Scientist: The target is the virus tail fibre assembly protein lambda gpK, from Pseudomonas: MTGFYIVFNDDGTLLTRLPMNADVEKPLPQNVSSVSEELWLRTIQENDGVWSRSANGEIKKYPFPPPSPEEKIAVNADWQEALLKSASQAMTPLLMSLQLGDATDEETANAKAWQAYCRELRSVDLAAASPVWPDKPDL

The starting design is a 66-residue minibinder: MTRKEKMLKKYIALLIKRLARSIRRFREVMEENPDDPEAPITAIFIFMYFVRQFLKDLRYFLRLLQ

Predicted starting complex, target first:
Amino acid sequence: MTGFYIVFNDDGTLLTRLPMNADVEKPLPQNVSSVSEELWLRTIQENDGVWSRSANGEIKKYPFPPPSPEEKIAVNADWQEALLKSASQAMTPLLMSLQLGDATDEETANAKAWQAYCRELRSVDLAAASPVWPDKPDL
Amino acid sequence: MTRKEKMLKKYIALLIKRLARSIRRFREVMEENPDDPEAPITAIFIFMYFVRQFLKDLRYFLRLLQ
């Protein structure tokens, strides 16, 4: 039977959409709903919420849930790692000059500033609602 | 090109447009909430939701081709 179909997860959230005008044999699997073209298009075009099917088969759009504490920590940890990697790349030529014994006083001071920045990065409270990120050295 | 192939191309185009719109939504969340320190995190998670949905739609689409 040709039409518009949406597939749902066990928890009722939208999993995927079948292509428009899909030809599906009956009976439909329990996790599949036949929907209007208008509703099908709304689920693909609208970007301000998530779609779910209730136990009685009603399909509604809900506001995006806020990130969980665990998801916030993971994002902050990824950002911390990216900043530490960027700092390491900036420090490499300075550390090479120091190791070769030909670093200028400015290069030595810059290397110390980058190391202090990395120390501050590692101490950031990743679980805070608004983590305080140190400023990169600009000298 | 068959009728099925035309409909599948149209479906992929809609998925790509949705992904492009999710990038604009990221910017909109940041701009609408300039003083909210959690807005970047919220925008990232909304964007990642759309990326995951695009990948699920694409995986299901590819299974239909097999």

Where do they meet?

Colleague: The binder's first helix lies against the target's Pro19, Met20, Trp40 and Ile44. Its second helix reaches from the target's strand residues Leu15 to Arg17, past a loop carrying Phe64 and Pro67, to a helix carrying Glu71 and Val75. All the structures and binding outcomes here are computed by a model, not measured.

Scientist: With the starting design as our reference, take Met7→Asn. The methionine rests on the target's Asn21. Does this variant bind more tightly?

Colleague: Yes, it is predicted to, and it becomes the reference. Asn7 settles against the target's Met20. A small polar side chain may suit this loop better than a long hydrophobic one, though the shift in contacts hardly explains the gain.

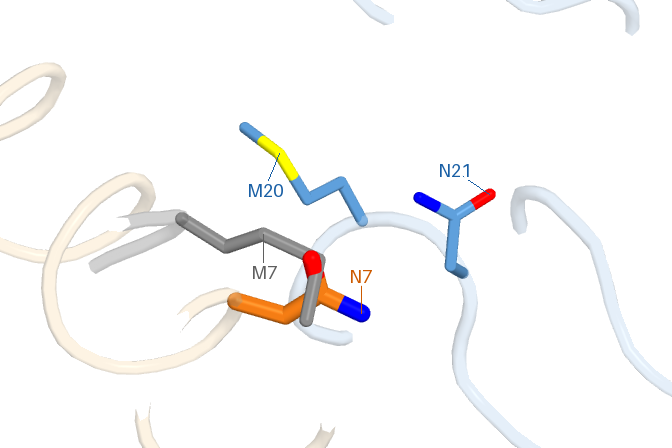
Met7→Asn beside the target's Met20 and Asn21, with the old side chain gray, the new one orange and target residues blue. In every panel, a dashed line is a polar contact in that particular model; the text goes by what most predictions agree on, which may be fewer bonds.

Scientist: The binder's Ile41 grazes the target's Asn76, and its Tyr60 lies on the target's Leu15 and Thr16. What's the verdict on Ile41→Leu with Tyr60→Leu?

Colleague: Unfavorable: predicted binding is weaker, so neither is kept. Leu41 meets the target's Lys72, and Leu60 moves to the target's Leu18. Losing a broad ring against the strand could hurt, as could the altered branching at 41; this pair cannot separate them.

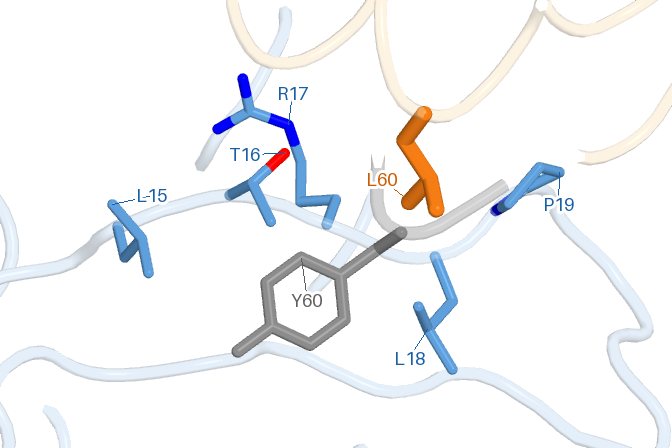
Tyr60→Leu with the target's Leu15 through Pro19.

Scientist: In the reference, the binder's Pro37 has no steady contact with the target. Suppose Pro37→Gly were introduced. What would happen?

Colleague: Binding would likely improve, and this becomes the reference. Gly37 has no steady contact either, although the binder's Leu15 now reaches the target's Ile44. The effect seems indirect: replacing rigid proline with flexible glycine may let the start of the second helix settle differently.

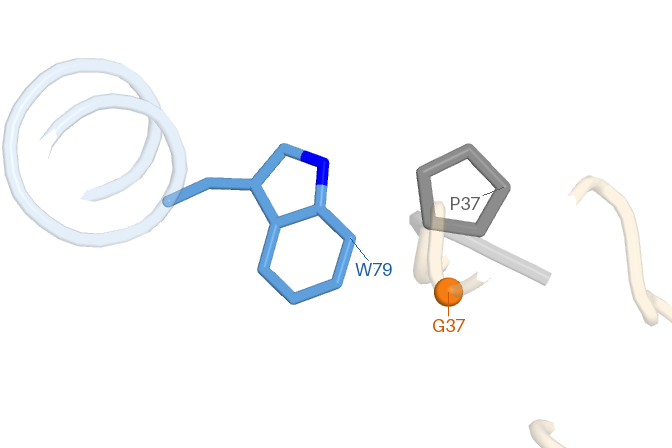
Pro37→Gly with the target's Trp79.

Scientist: The binder's Phe45 sits on the target's Pro67 and Glu71, while its Phe61 only brushes the target's Pro19. Could Phe45→Tyr with Phe61→Ala weaken the interaction?

Colleague: Unlikely; the prediction is stronger binding, and both are carried forward. Tyr45 lies against the target's Pro67 and Val75 and hydrogen-bonds to the backbone of its Pro65. Ala61 makes no lasting contact. A hydroxyl anchoring the ring to the loop is a plausible reason, but either mutation could contribute.

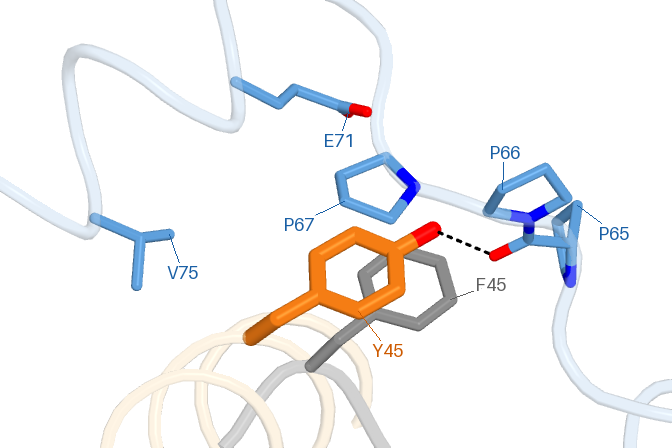
Phe45→Tyr with the target's Pro65, Pro66, Pro67, Glu71 and Val75.

Scientist: The binder's Ile44 touches the target's Val75 and Trp79. Is it correct that Ile44→Val outperforms the reference?

Colleague: No, predicted performance is on par, so isoleucine stays. Val44 keeps the target's Val75 but loses its Trp79, as do the binder's Met30, Pro40 and Ile41. Apparently a smaller branched side chain suffices, perhaps helped by Tyr45 gaining contact with the target's Glu71.

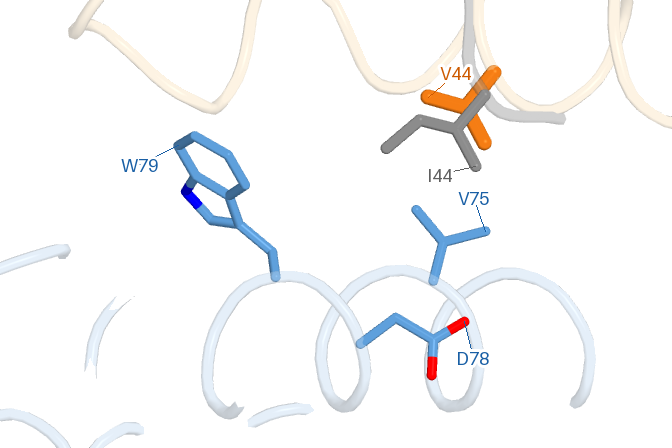
Ile44→Val with the target's Val75, Asp78 and Trp79.

Scientist: Asp35, in the binder's connecting loop, just grazes the target's Lys136. After Asp35→Thr, does it bind more or less avidly?

Colleague: Apparently neither; modelled binding looks unchanged, and the reference stands. Thr35 only skims the target's Trp79 and Lys136. So light a contact probably gains little from a negative charge.

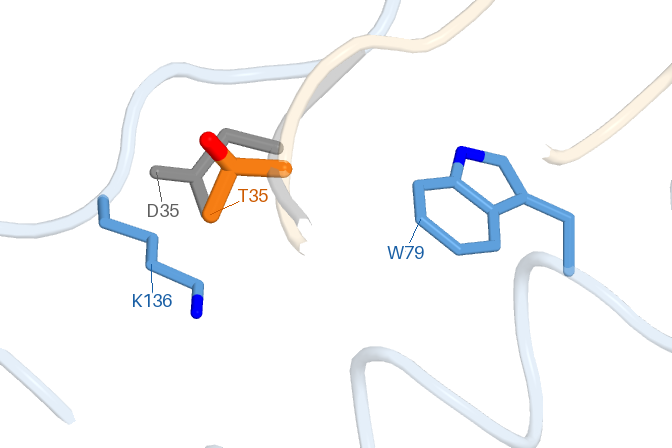
Asp35→Thr with the target's Trp79 and Lys136.

Scientist: Asp35→Gly removes that same side chain from beside the target's Lys136. Does this variant bind more tightly than the reference?

Colleague: No, just as tightly in the prediction, so Asp35 remains. Gly35 has no steady contact, while the binder's Asp36 picks up the target's Trp133. Together with threonine, this suggests the side chain at 35 contributes little.

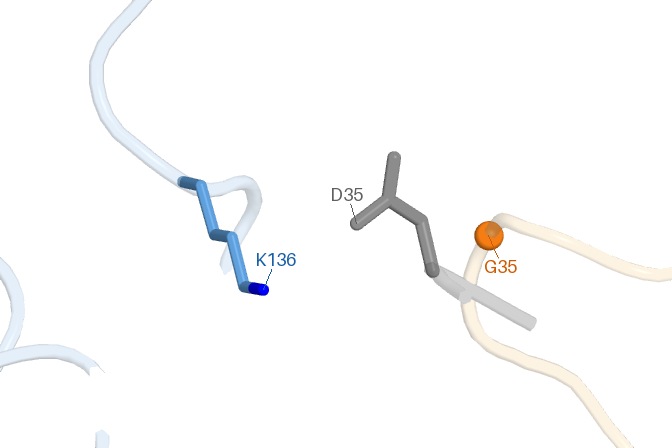
Asp35→Gly with the target's Lys136.

Scientist: The binder's Phe50 presses against the target's Asn47 and Phe64. What's the verdict on Phe50→Gln?

Colleague: Favorable: computed binding is stronger, and this is the new reference. Gln50 gives up the target's Phe64 but hydrogen-bonds to both the side chain and backbone of its Asn47. An amide can donate and accept hydrogen bonds, so it probably satisfies polar groups that the ring merely covered. The binder's Arg18 also gains contact with that asparagine.

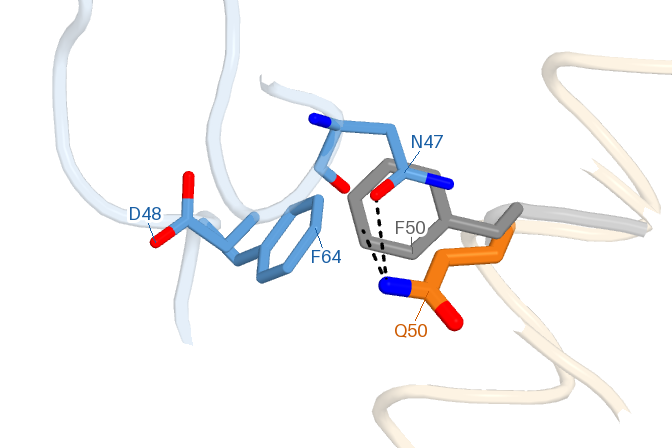
Phe50→Gln with the target's Asn47, Asp48 and Phe64.

Scientist: The binder's Arg52 lies against the target's Glu71 and forms a salt bridge with it. Suppose we introduce Arg52→Trp?

Colleague: Binding would probably weaken a great deal, so it is rejected. Trp52 finds no steady partner, the salt bridge disappears, and the binder's Ile44 loses the target's Asp78. The bulky, rigid ring may be hard to accommodate here; the missing bridge need not be the main cause.

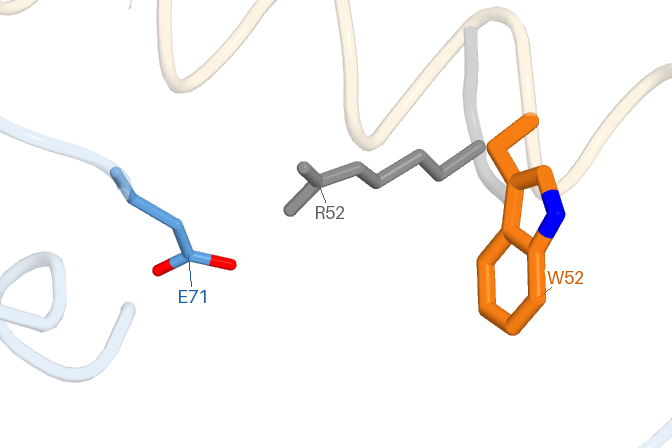
Arg52→Trp with the target's Glu71.

Scientist: The binder's Leu8 rests on the target's Pro19, and its Lys10 on the target's Met20. Could Leu8→Glu with Lys10→Arg weaken the interaction?

Colleague: Unlikely; predicted binding stays similar, and neither is adopted. Glu8 and Arg10 keep the same partners. The carbon stems of charged side chains can presumably supply this packing while their tips stay in water.

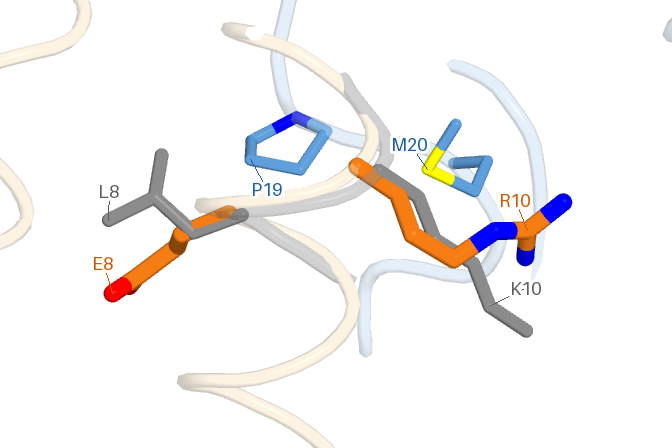
Leu8→Glu and Lys10→Arg with the target's Pro19 and Met20.

Scientist: The binder's Arg3 has no steady target contact, and its Arg52 pairs with the target's Glu71. Would it be correct to say Arg3→Phe with Arg52→His outperforms the reference?

Colleague: It would not; the two are predicted to be level, so both arginines stay. Neither Phe3 nor His52 holds a contact with the target. Unless Phe3 somehow compensates, the salt bridge is dispensable, which points to tryptophan's size or hydrophobicity as the earlier problem.

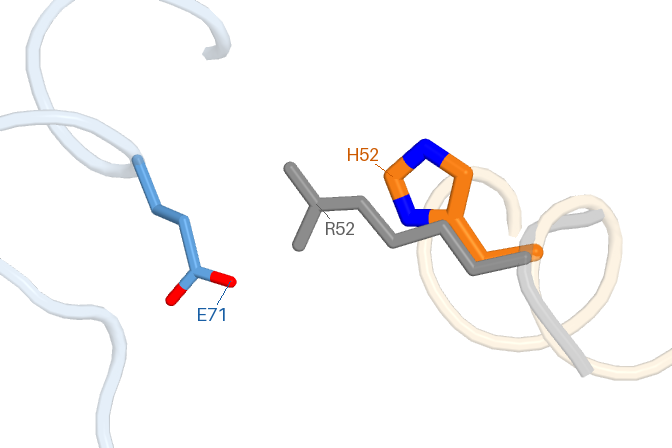
Arg52→His with the target's Glu71.

Scientist: The binder's Pro40 leans on the target's Trp79. After Pro40→Glu, is binding more or less avid?

Colleague: Less avid, the model suggests, so proline is retained. Glu40 makes no steady contact, and the binder's Asp35 loses a salt bridge it forms with the target's Lys136 in this reference. Both contacts seemed expendable earlier, so the cost may come from placing a charge by a hydrophobic patch, or from losing proline's backbone constraint.

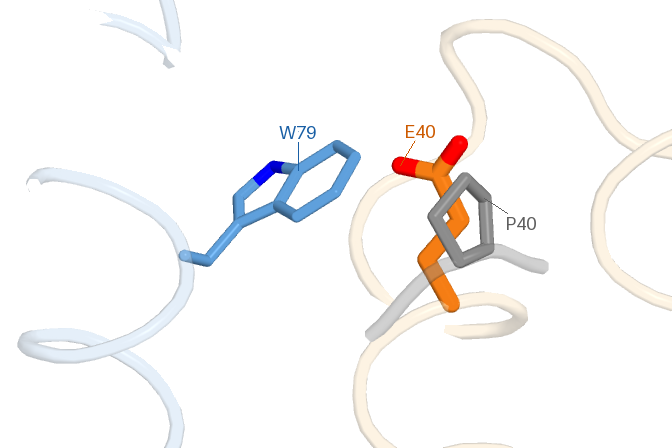
Pro40→Glu with the target's Trp79.

Scientist: The binder's Ile41 now nestles among the target's Val75, Trp79 and Trp133. Does Ile41→Leu on its own bind more tightly?

Colleague: No, less tightly by prediction, and it is dropped. Leu41 keeps Val75 but loses both tryptophans. Leucine is the same size as isoleucine but branches farther from the backbone, so shape probably matters here. It may also have contributed to the loss when paired with Tyr60→Leu.

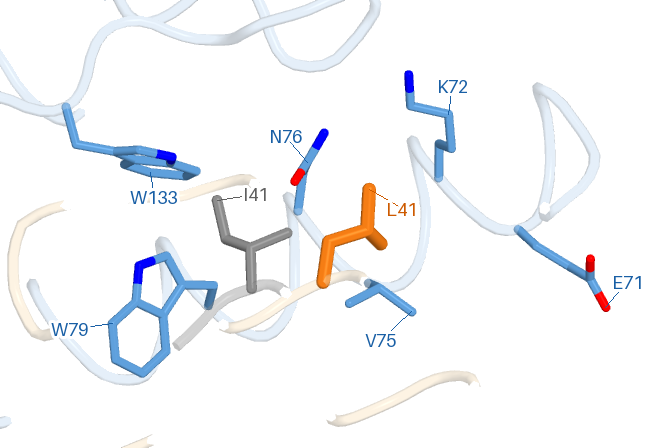
Ile41→Leu with the target's Glu71, Lys72, Val75, Asn76, Trp79 and Trp133.

Scientist: The binder's Tyr49 covers the target's Val50, Phe64 and Pro65. What's the verdict on Tyr49→Glu?

Colleague: Indifferent: no real change is predicted, and tyrosine stays. Of those partners Glu49 keeps only Phe64, and it brings its charge near the target's negative Glu71. That sounds costly, and although the binder's Arg18 shifts toward the target's Gln45, the contacts don't clearly explain the tolerance.

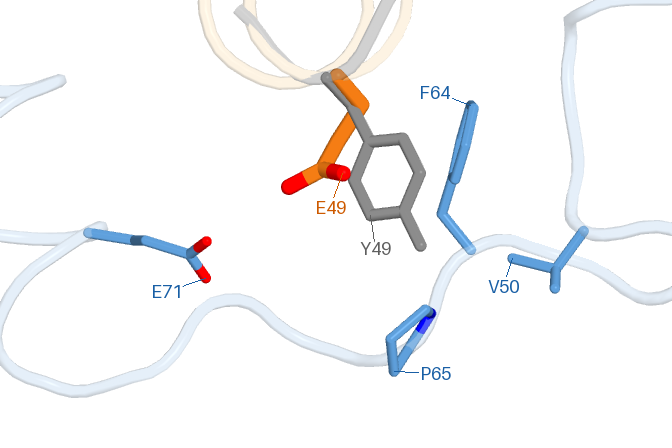
Tyr49→Glu with the target's Val50, Phe64, Pro65 and Glu71.

Scientist: The binder's Leu14 sits against the target's Trp40 and Ile44. What would happen with Leu14→Glu?

Colleague: Probably little change in predicted binding, so the reference holds. Glu14 merely brushes the target's Leu41 and Ile44. Since the binder's Tyr11 also covers the target's Trp40 and Ile44, the leucine may be partly redundant.

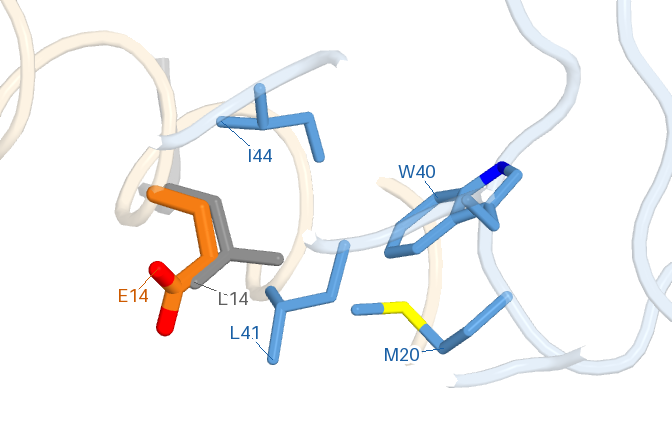
Leu14→Glu with the target's Met20, Trp40, Leu41 and Ile44.

Scientist: The binder's Leu15 grazes the target's Arg17 and Ile44. Its Tyr45 touches the target's Pro67 and Val75 and hydrogen-bonds to the Pro65 backbone. Could Leu15→Ile with Tyr45→Phe weaken the interaction?

Colleague: Yes, the model says it likely does, so both are discarded. Ile15 has no steady contact. Phe45 spreads over the target's Pro67, Glu71, Lys72 and Val75, but cannot make the hydrogen bond. That fits a useful role for the hydroxyl, although neither variant at 45 tests it alone.

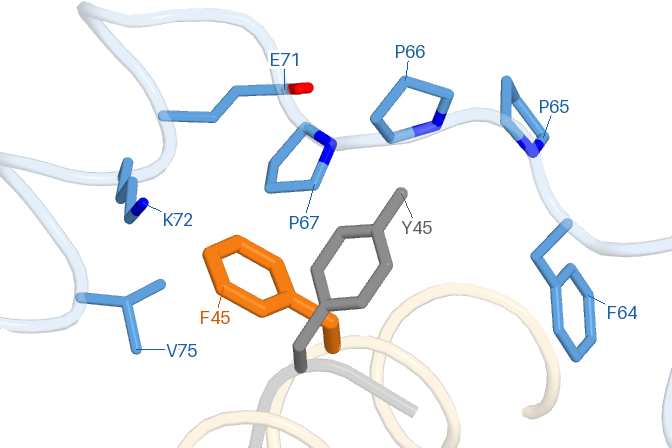
Tyr45→Phe with the target's Phe64 through Pro67, Glu71, Lys72 and Val75.

Scientist: In the current reference, the binder's Asn7 touches the target's Met20 and hydrogen-bonds to its backbone. Is it correct that Asn7→His performs better?

Colleague: No, the prediction puts them on par, so asparagine stays. His7 preserves both interactions and adds contact with the target's Asn21. Either polar side chain can apparently serve that backbone, which may be their advantage over methionine.

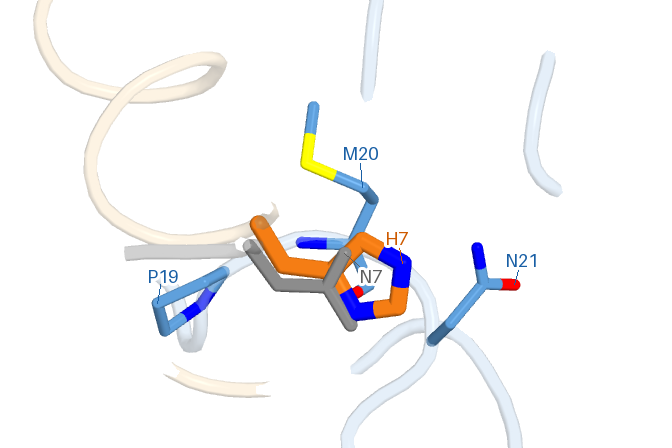
Asn7→His with the target's Pro19, Met20 and Asn21.

Scientist: The binder's Arg18 lies on the target's Ile44 and Asn47, hydrogen-bonds to that isoleucine's backbone, and sits near the target's like-charged Arg17. After Arg18→Lys, is binding more or less avid?

Colleague: Neither, it seems; computed binding is about the same, and arginine is kept. Lys18 still lies on the target's Ile44 and Asn47, but adds its Gln45 and moves the backbone hydrogen bond there. Either long, positive side chain can probably reach the carbonyls at this end of the target's helix.

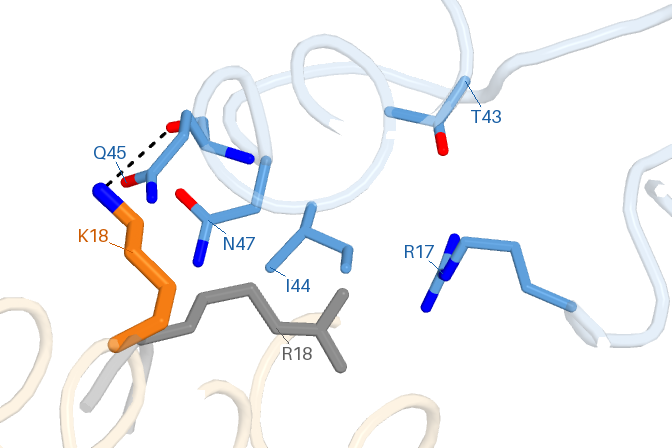
Arg18→Lys with the target's Arg17, Thr43, Ile44, Gln45 and Asn47.

Scientist: Which design is best overall?

Colleague: The one carrying Met7→Asn, Pro37→Gly, Phe45→Tyr, Phe50→Gln and Phe61→Ala. It is predicted to bind far better than the starting design, with a confidently modelled interface.

Its sequence is: MTRKEKNLKKYIALLIKRLARSIRRFREVMEENPDDGEAPITAIYIFMYQVRQFLKDLRYALRLLQ

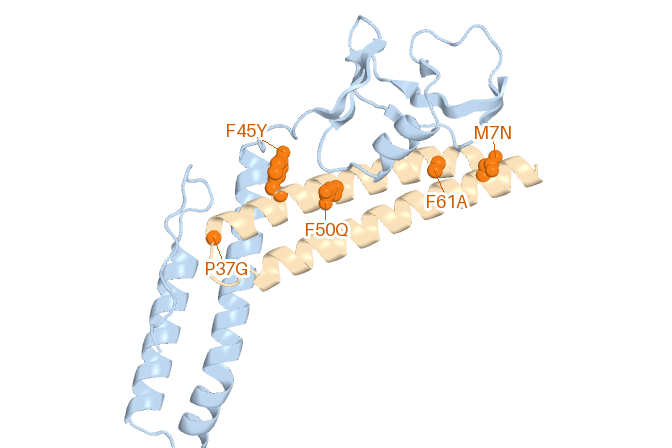
The final complex, with the target pale blue, the binder pale orange and side chains that differ from the start as orange spheres.

Scientist: So what does this target want from a binder?

Colleague: The predictions favor hydrophobic packing combined with hydrogen bonds to the target's loops. On the binder's second helix, that means isoleucine at 41 against the target's Val75, Trp79 and Trp133, with proline at 40 and isoleucine or valine at 44. They favor glutamine at 50 for the target's Asn47, and glycine at 37, probably for backbone freedom. Tyrosine at 45 reaches the target's Pro65 backbone, though its benefit is seen only together with alanine at 61.

On the first helix, they favor asparagine or histidine at 7 by the target's Met20, and accept arginine or lysine at 18. The binder's Tyr11 and Asp57 both engage the target's Arg17, but neither is varied, so their importance is untested. Binder positions 14, 35 and 49 tolerate quite different side chains, as do 8 and 10 when changed together.

The predictions argue against leucine at 41, glutamate at 40, the pairings of Leu41 with Leu60 and Ile15 with Phe45, and above all tryptophan at 52.